# Shaping a minibinder against a cyanobacterial dioxygenase

Our target was a putative dioxygenase of the extradiol dioxygenase family, from Cyanophyceae: MYNVAIAKPVIDNNQNHAVESNSKTAKQIFHLSLSALNIEDTRNFYELNFACNVRRITKSGKGIHIDFFGHQLTFVEVTPEKHQQVCEQNEHGSPLVHFGAALPYYLWFNLKERLERNNVSFCIKPHLKFEGEQHEHYVMFVKDPSGNAIELKSFTHTNDWL

We began with this 84-residue minibinder: MISALRDIANSMSNPELREMLEEIIEFLESVEESGGSPSDDLAEDVNEFFSALVRIYRNGSSDSEHQIRFLFRGFLEYFRRFSP

Predicted starting complex, target first:
């Protein structure tokens, strides 16, 4: 029975084989370091809304390492003044700096539903771009508690979007 | 879950979407008939697919057919990776 025993979080179960992944072939892991205003708020946001595994919190409590869709995402706690410098927007109101993931539609849709259930504010609401064109995709933007912008996309042809 | 997918297919008025879902059901039946449990990755993907389909179809709006087409097309591309 597919719908009875299977947990929905893609990330939570995927990482139980990290040792085998390292032993198969050397693979590049993308990593990104971002600033945050509060590590506990950041941890709670990513665990609740993205079902991310927190891999490490530094001894000082000012750094956190998160498994974000199989890649390393790091947050370093900084002062509001330093954080404000990185969260500026462009002339169109879009964040100058953002990160994210391109997902199969079933994952994108289910993530959208989770974000909505958790009352996460969209800085760009879920919508379809370039309808009928080759690069047609669904897109949404959310902000974490520190204002870091996250873009989630789903293309018509997942194999062609890289 | 396959019987629920078939119920949805039988209720679809759009023949293109019905045919796409019937193709997906045939794939899932062939995996089941091979006598094995699906891999953990496949079972997880099917579960996510089913959850999304039920949500979109149950609460249908004018956009639902486009969302369903997007969902079916994406999953059929997944199916192609496991077919000759």
């Amino acid at each position: 029975m597919y719908n009875v025993a299977i947990a929905k979080p893609v990330i939570d179960n995927n990482q139980n084989h990290a040792v085998e992944s390292n032993s198969k072939t050397a693979k590049q892991i993308f990593h990104l370091s971002l600033s945050a205003l509060n590590i506990e708020d950041t941890r709670n946001f990513y665990e609740l809304n993205f079902a991310c595994n927190v891999r490490r919190i530094t001894k000082s409590g000012k750094g956190i390492h998160i498994d974000f869709f199989g890649h390393q995402l790091t947050f370093v706690e900084v002062t509001p003044e330093k954080h404000q410098q990185v969260c500026e927007q462009n002339e169109h109101g879009s964040p100058l700096v953002h990160f994210g993931a391109a997902l199969p539609y079933y994952l994108w849709f289910n993530l959208k539903e989770r974000l909505e259930r958790n009352n996460v504010s969209f800085c760009i609401k879920p919508h379809l771009k370039f309808e009928g064109e080759q690069h047609e995709h669904y897109v949404m933007f959310v902000k974490d508690p520190s204002g870091n912008a996250i873009e989630l996309k789903s293309f018509t042809h997942t194999n062609d979007w890289l | 879950m396959i019987s629920a997918l078939r119920d949805i297919a039988n209720s679809m008025s759009n023949p293109e979407l019905r045919e796409m879902l019937e193709e997906i059901i045939e794939f899932l039946e062939s995996v089941e008939e091979s006598g094995g449990s699906p891999s953990d990755d496949l079972a997880e993907d099917v579960n996510e697919f089913f959850s999304a389909l039920v949500r979109i179809y149950r609460n249908g709006s004018s956009d639902s057919e486009h969302q369903i087409r997007f969902l079916f097309r994406g999953f059929l591309e997944y199916f192609r990776r496991f077919s000759p």

The target site had a helical section bearing Tyr105, Tyr106, Phe109 and Asn110, alongside strands and loops that included Glu136, Tyr138 and Thr156. The binder met it with helices 3 and 4.

Nothing was measured at the bench: every structure and outcome here was computed. At each step, a script changed the best design so far, which I'll call the baseline.

## 1. Met1Tyr, Pro38Gly, Ala43Phe and Gln67Asn

Together, Met1Tyr, Pro38Gly, Ala43Phe and Gln67Asn brought a large predicted loss. Of these binder residues, only Gln67 on helix 4 had steadily touched the target, hydrogen bonding to Tyr105. The shorter asparagine may have fallen out of reach, but the variant could not be placed reliably, and any of the changes could have contributed.

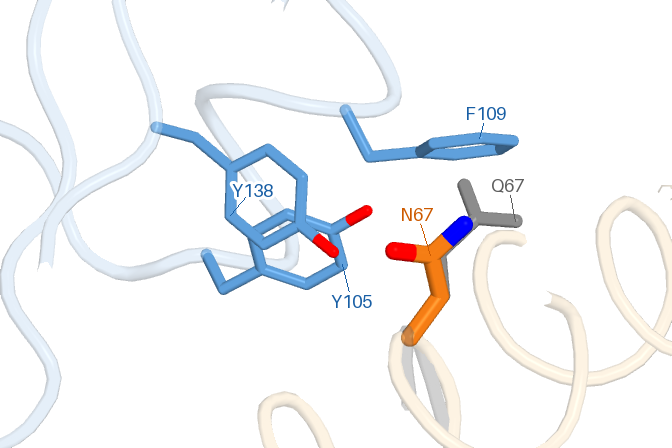
Gln67Asn is overlaid on the earlier pose near target Tyr105, Phe109 and Tyr138, with the old side chain gray, the new orange and the target's residues blue. In every panel, a dashed line is a polar contact in that particular model; the text goes by what most predictions agree on, which may be fewer bonds.

## 2. Phe70Pro

Phe70Pro came out far behind in the prediction. From helix 4, the phenylalanine had rested against a broad target patch including Tyr105, Tyr138 and Phe155. With proline, no dependable pose emerged. Proline lacks the backbone amide hydrogen a helix relies on, so it may have distorted the helix itself.

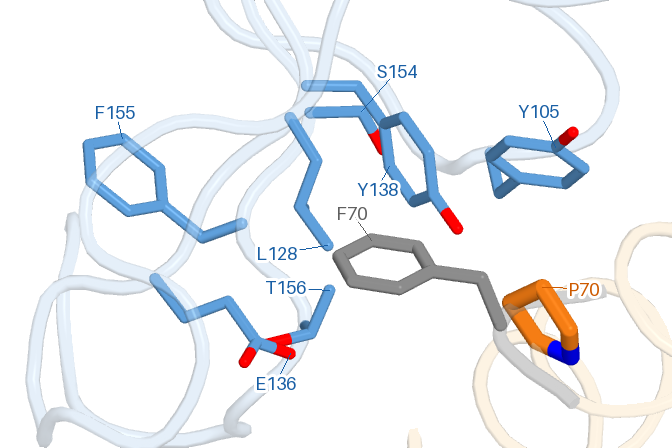
Phe70Pro is shown with target Tyr105, Leu128, Tyr138 and Phe155.

## 3. Leu71Lys

With Leu71Lys, the modelled interface deteriorated sharply. This helix 4 leucine had nestled against target Tyr105 and Tyr106. The variant's position was uncertain, but a long, charged side chain plausibly fitted poorly beside those rings.

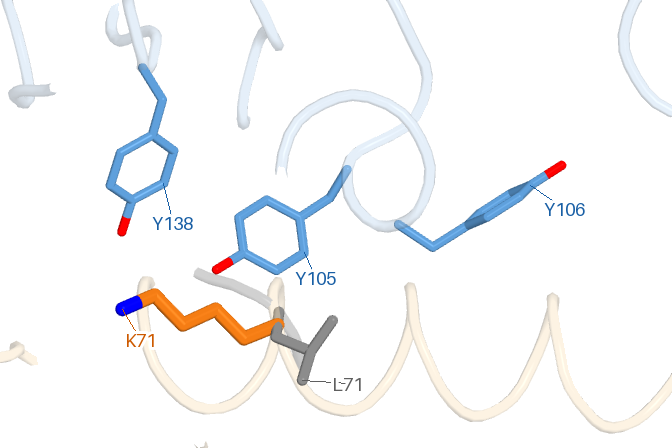
Leu71Lys appears beside target Tyr105, Tyr106 and Tyr138.

## 4. His66Arg and Gln67Met

The pair His66Arg and Gln67Met was computed to be strongly unfavorable. On helix 4, His66 had hydrogen bonded to target Glu136, and Gln67 to target Tyr105. No clear arrangement replaced theirs. Methionine lacks glutamine's amide and arginine reaches farther than histidine, so either could have upset these polar contacts.

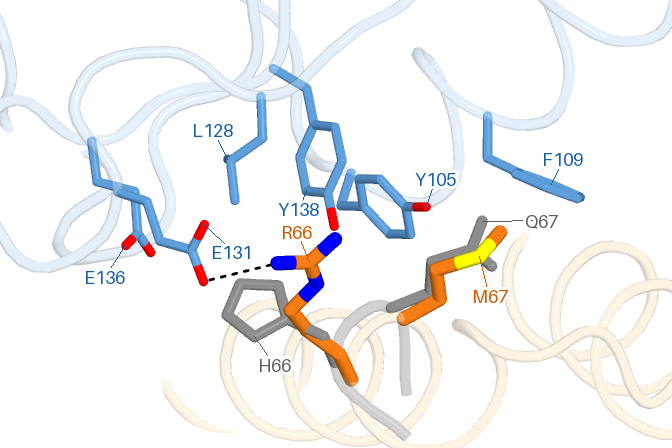
His66Arg and Gln67Met are drawn with target Tyr105, Leu128, Glu136 and Tyr138.

## 5. Met1Val, Asp45Phe, Ile56Phe and Phe70Trp

Combining Met1Val, Asp45Phe, Ile56Phe and Phe70Trp gave a large predicted loss. On helix 3, Asp45 had touched target Tyr106, and Ile56 target Phe109. Enlarging both, along with binder position 70, may have crowded the interface, though there was no trustworthy pose to check.

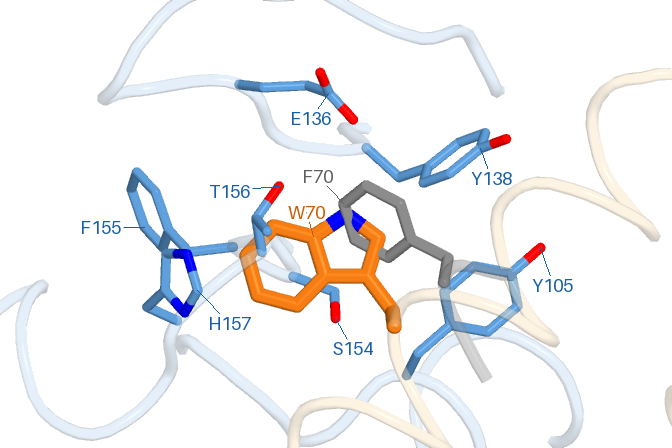
Phe70Trp is overlaid on the earlier pose among target Tyr105, Tyr138, Phe155 and Thr156.

## 6. Ala52Thr and Phe75Trp

Ala52Thr with Phe75Trp came out behind in the prediction. Threonine, on helix 3, kept alanine's contacts with target Tyr106 and Phe109, but tryptophan, on helix 4, lost phenylalanine's contact with Tyr106. The binder shifted, making some new contacts while its Glu48 left target Leu107. Extra bulk at either position might have caused that movement.

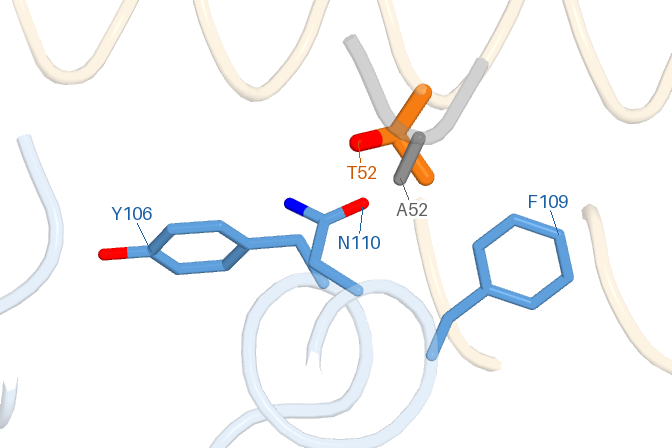
Ala52Thr appears with target Tyr106, Phe109 and Asn110.

## 7. Glu48Lys and Gln67Ala

After Glu48Lys and Gln67Ala, the modelled interface deteriorated greatly. Glu48, on helix 3, had lain against target Tyr106 and Leu107 and hydrogen bonded to Asn110. One change reversed a charge, and the other removed the amide that had bonded to target Tyr105. The variant found no convincing placement, and the two effects could not be separated.

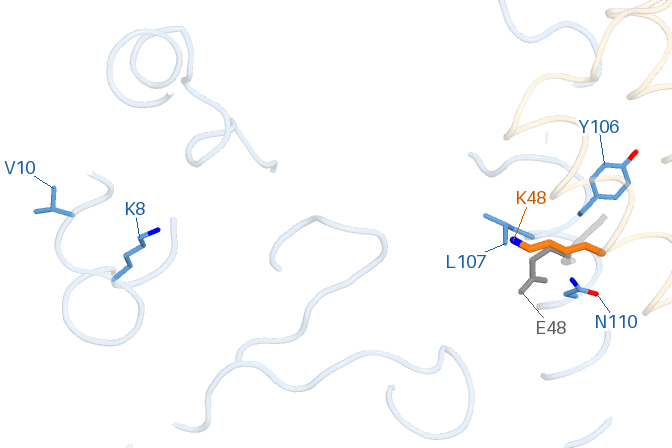
Glu48Lys is shown near target Tyr106, Leu107 and Asn110.

## 8. Phe49Val

Phe49Val was computed to be unfavorable. This helix 3 residue had only grazed target Tyr106, so direct contacts hardly explained why the pose became uncertain. Perhaps the ring supported the binder's own fold. The starting design remained our baseline.

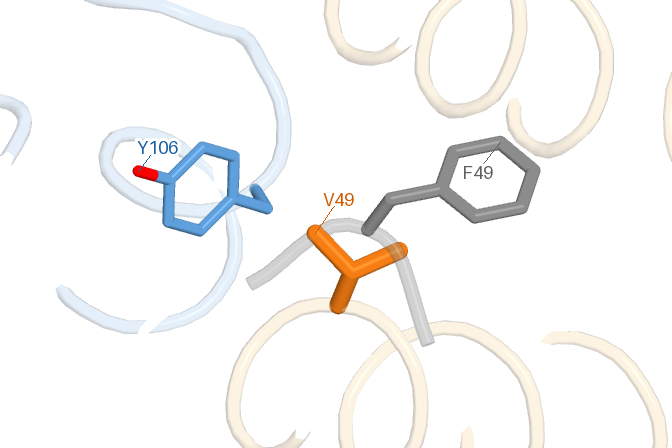
Phe49Val is drawn beside target Tyr106.

## 9. Gly74Ser

Gly74Ser produced a predicted gain and entered the baseline. Glycine, on helix 4, had made no lasting target contact, whereas serine touched target Tyr105 and hydrogen bonded to its backbone. The binder shifted, and its Glu77 lost a bond to the backbone of target Thr158. A small hydroxyl reaching the target's main chain apparently outweighed that cost.

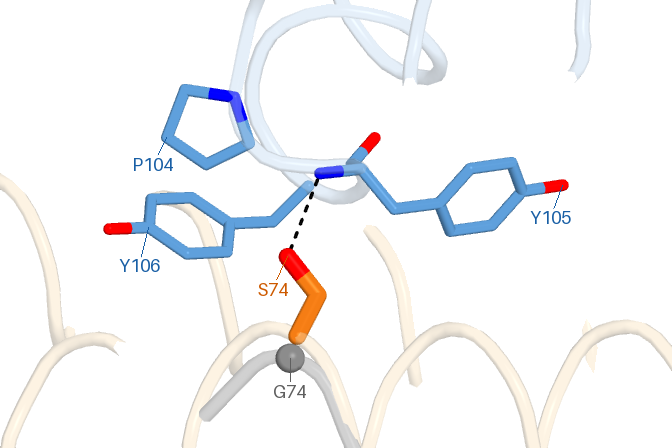
Gly74Ser appears with target Pro104, Tyr105 and Tyr106.

## 10. Phe70Ala

Phe70Ala came out about level in the prediction and was not kept. Of phenylalanine's broad target patch, alanine retained only Tyr105. The pose adjusted, perhaps in compensation, bringing binder His66 against target Tyr138 and binder Ser74 against target Pro104. So the ring was dispensable here, suggesting that proline's earlier problem lay in the backbone.

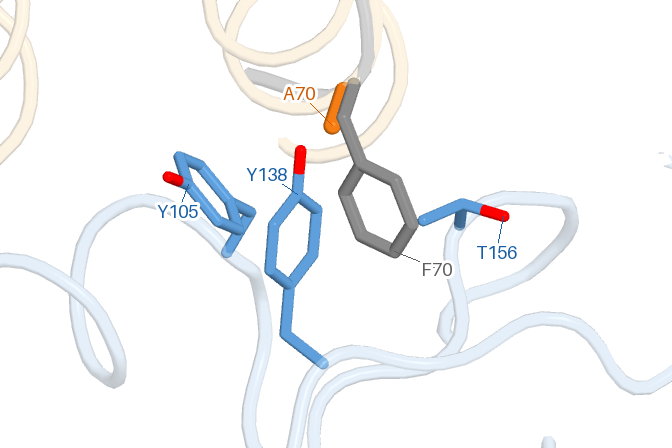
Phe70Ala is shown with target Tyr105, Tyr138 and Thr156, the old binder overlaid on the new pose.

## 11. Asp45Val, Glu48Gln, Phe70Leu and Arg73Tyr

A large predicted loss followed Asp45Val, Glu48Gln, Phe70Leu and Arg73Tyr. Both binder acids had touched target Tyr106, while Arg73 on helix 4 had touched target Thr156. Since alanine was tolerated at position 70, losing that ring seemed an unlikely sole cause. With the new pose unresolved, the contacts offered no further explanation.

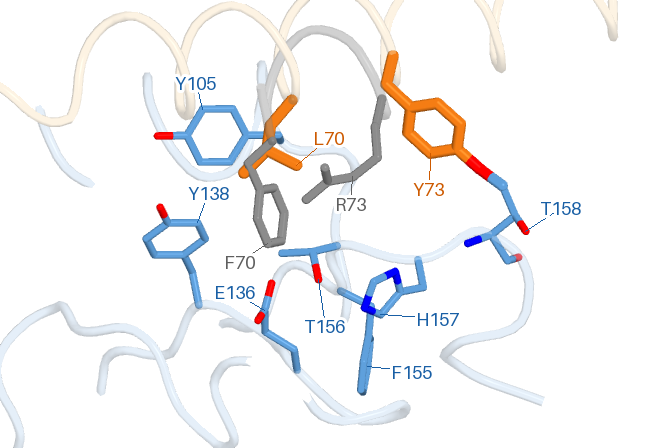
Phe70Leu and Arg73Tyr are drawn near target Tyr105, Tyr138, Thr156 and His157.

## 12. Leu71Phe

Leu71Phe fell far behind the baseline in the prediction. Leucine had still adjoined target Tyr105 and Tyr106, and with phenylalanine the binder could not be positioned reliably. Phenylalanine is hydrophobic yet fared like lysine, which pointed to limited room as a shared problem.

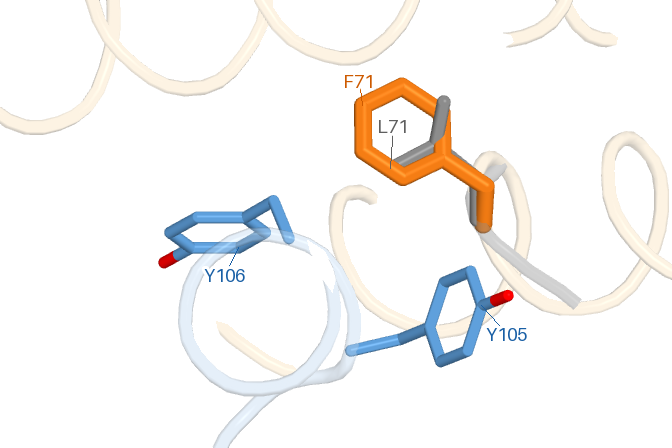
Leu71Phe is overlaid on the earlier pose beside target Tyr105 and Tyr106.

## 13. Ser30Glu, Ser51Arg, Leu71Ala and Tyr78Thr

With Ser30Glu, Ser51Arg, Leu71Ala and Tyr78Thr, the modelled interface improved, and all four were carried forward. Before and after, binder position 30 lacked steady target contact, and position 51 merely brushed target Asn110. Ala71 touched the target tyrosines more lightly than leucine had. Farther along helix 4, Thr78 replaced tyrosine's glancing contacts with hydrogen bonds to target Tyr106 and Asn159.

As the pose shifted, binder Arg73 bonded to the backbones of target Phe155 and Thr156. Smaller side chains may have let the helix settle closer, although no single change could be credited.

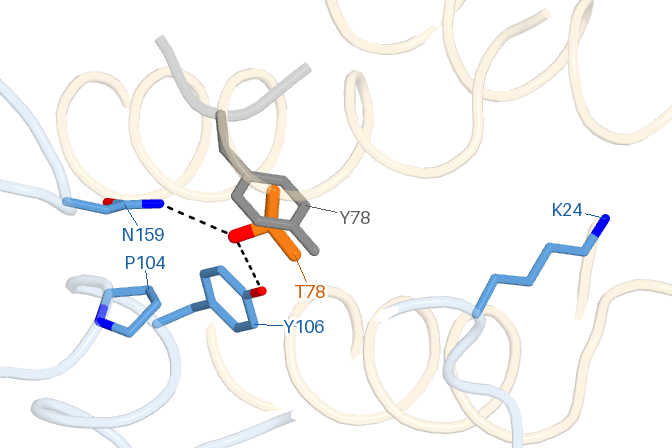
Tyr78Thr appears with target Lys24, Pro104, Tyr106 and Asn159.

## 14. Glu48Phe and Phe70Val

Glu48Phe with Phe70Val was computed to be favorable, giving a new baseline. Phe48 gave up glutamate's side-chain hydrogen bond to target Asn110 but kept the backbone one, and lay against Tyr106, Leu107 and Asn110. Val70 kept target Tyr105 and Thr156 while releasing Tyr138, and binder Asp45 gained a hydrogen bond to target Tyr106. A ring plausibly suited the partly hydrophobic patch facing position 48, but neither change was tested alone.

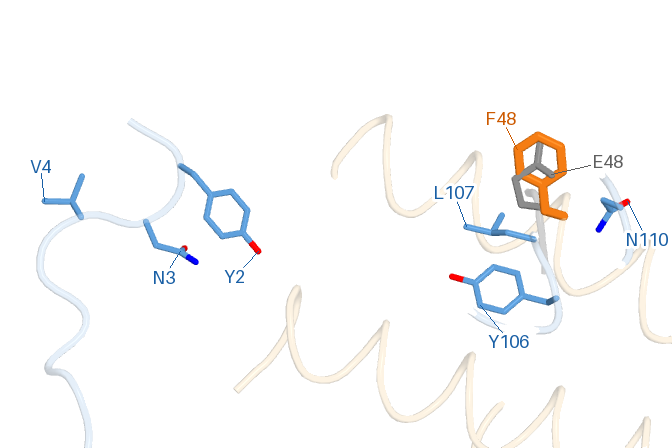
Glu48Phe is shown near target Tyr106, Leu107 and Asn110.

## 15. Phe49Leu and Ser74Thr

Phe49Leu and Ser74Thr led to a large predicted loss and were dropped. Binder Phe49 had leaned on target Tyr106, while Ser74 had hydrogen bonded to the backbones of target Tyr105 and Tyr106. Threonine's extra methyl may have crowded that spot, or the ring at 49 may have been missed, as in step 8. No reliable pose settled the question.

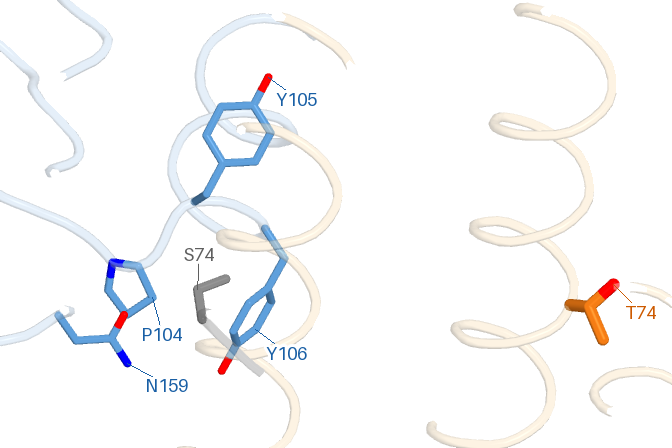
Ser74Thr is overlaid on the earlier pose with target Pro104, Tyr105, Tyr106 and Asn159.

## What the predictions favored

The best design came from step 14: MISALRDIANSMSNPELREMLEEIIEFLEEVEESGGSPSDDLAEDVNFFFRALVRIYRNGSSDSEHQIRVAFRSFLETFRRFSP

It carried Ser30Glu, Glu48Phe, Ser51Arg, Phe70Val, Leu71Ala, Gly74Ser and Tyr78Thr, and finished far ahead of the start, with a confidently predicted interface.

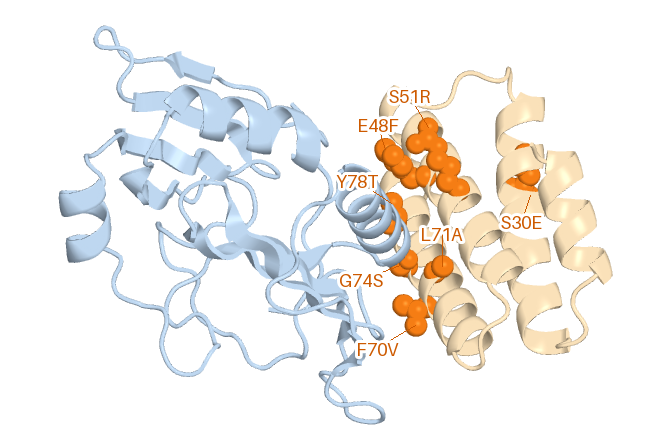
The final complex has the target in pale blue and the binder in pale orange, with side chains that differ from the start as orange spheres.

So what did this target want? On binder helix 3, the predictions favored hydrophobic cover for target Tyr106, Leu107 and Phe109, supplied by Phe48, Phe49, Ala52 and Ile56. Beside that patch, binder Arg55 formed a salt bridge with target Glu113.

On helix 4, they favored compact side chains and hydrogen bonds. Ser74, reaching the target backbone, was the only gain isolated to one change, while Val70, Ala71 and Thr78 arrived in groups. Binder His66 and Gln67 kept their polar partners, Phe75 met target Tyr106, and binder Arg73, Glu77 and Arg81 engaged the target loop from Thr156 to Asp160.

The predictions argued against proline at binder position 70, lysine or phenylalanine at 71, and valine at 49. Less certainly, because the evidence came from combined changes, they also disfavored replacing Gln67 or enlarging Ser74.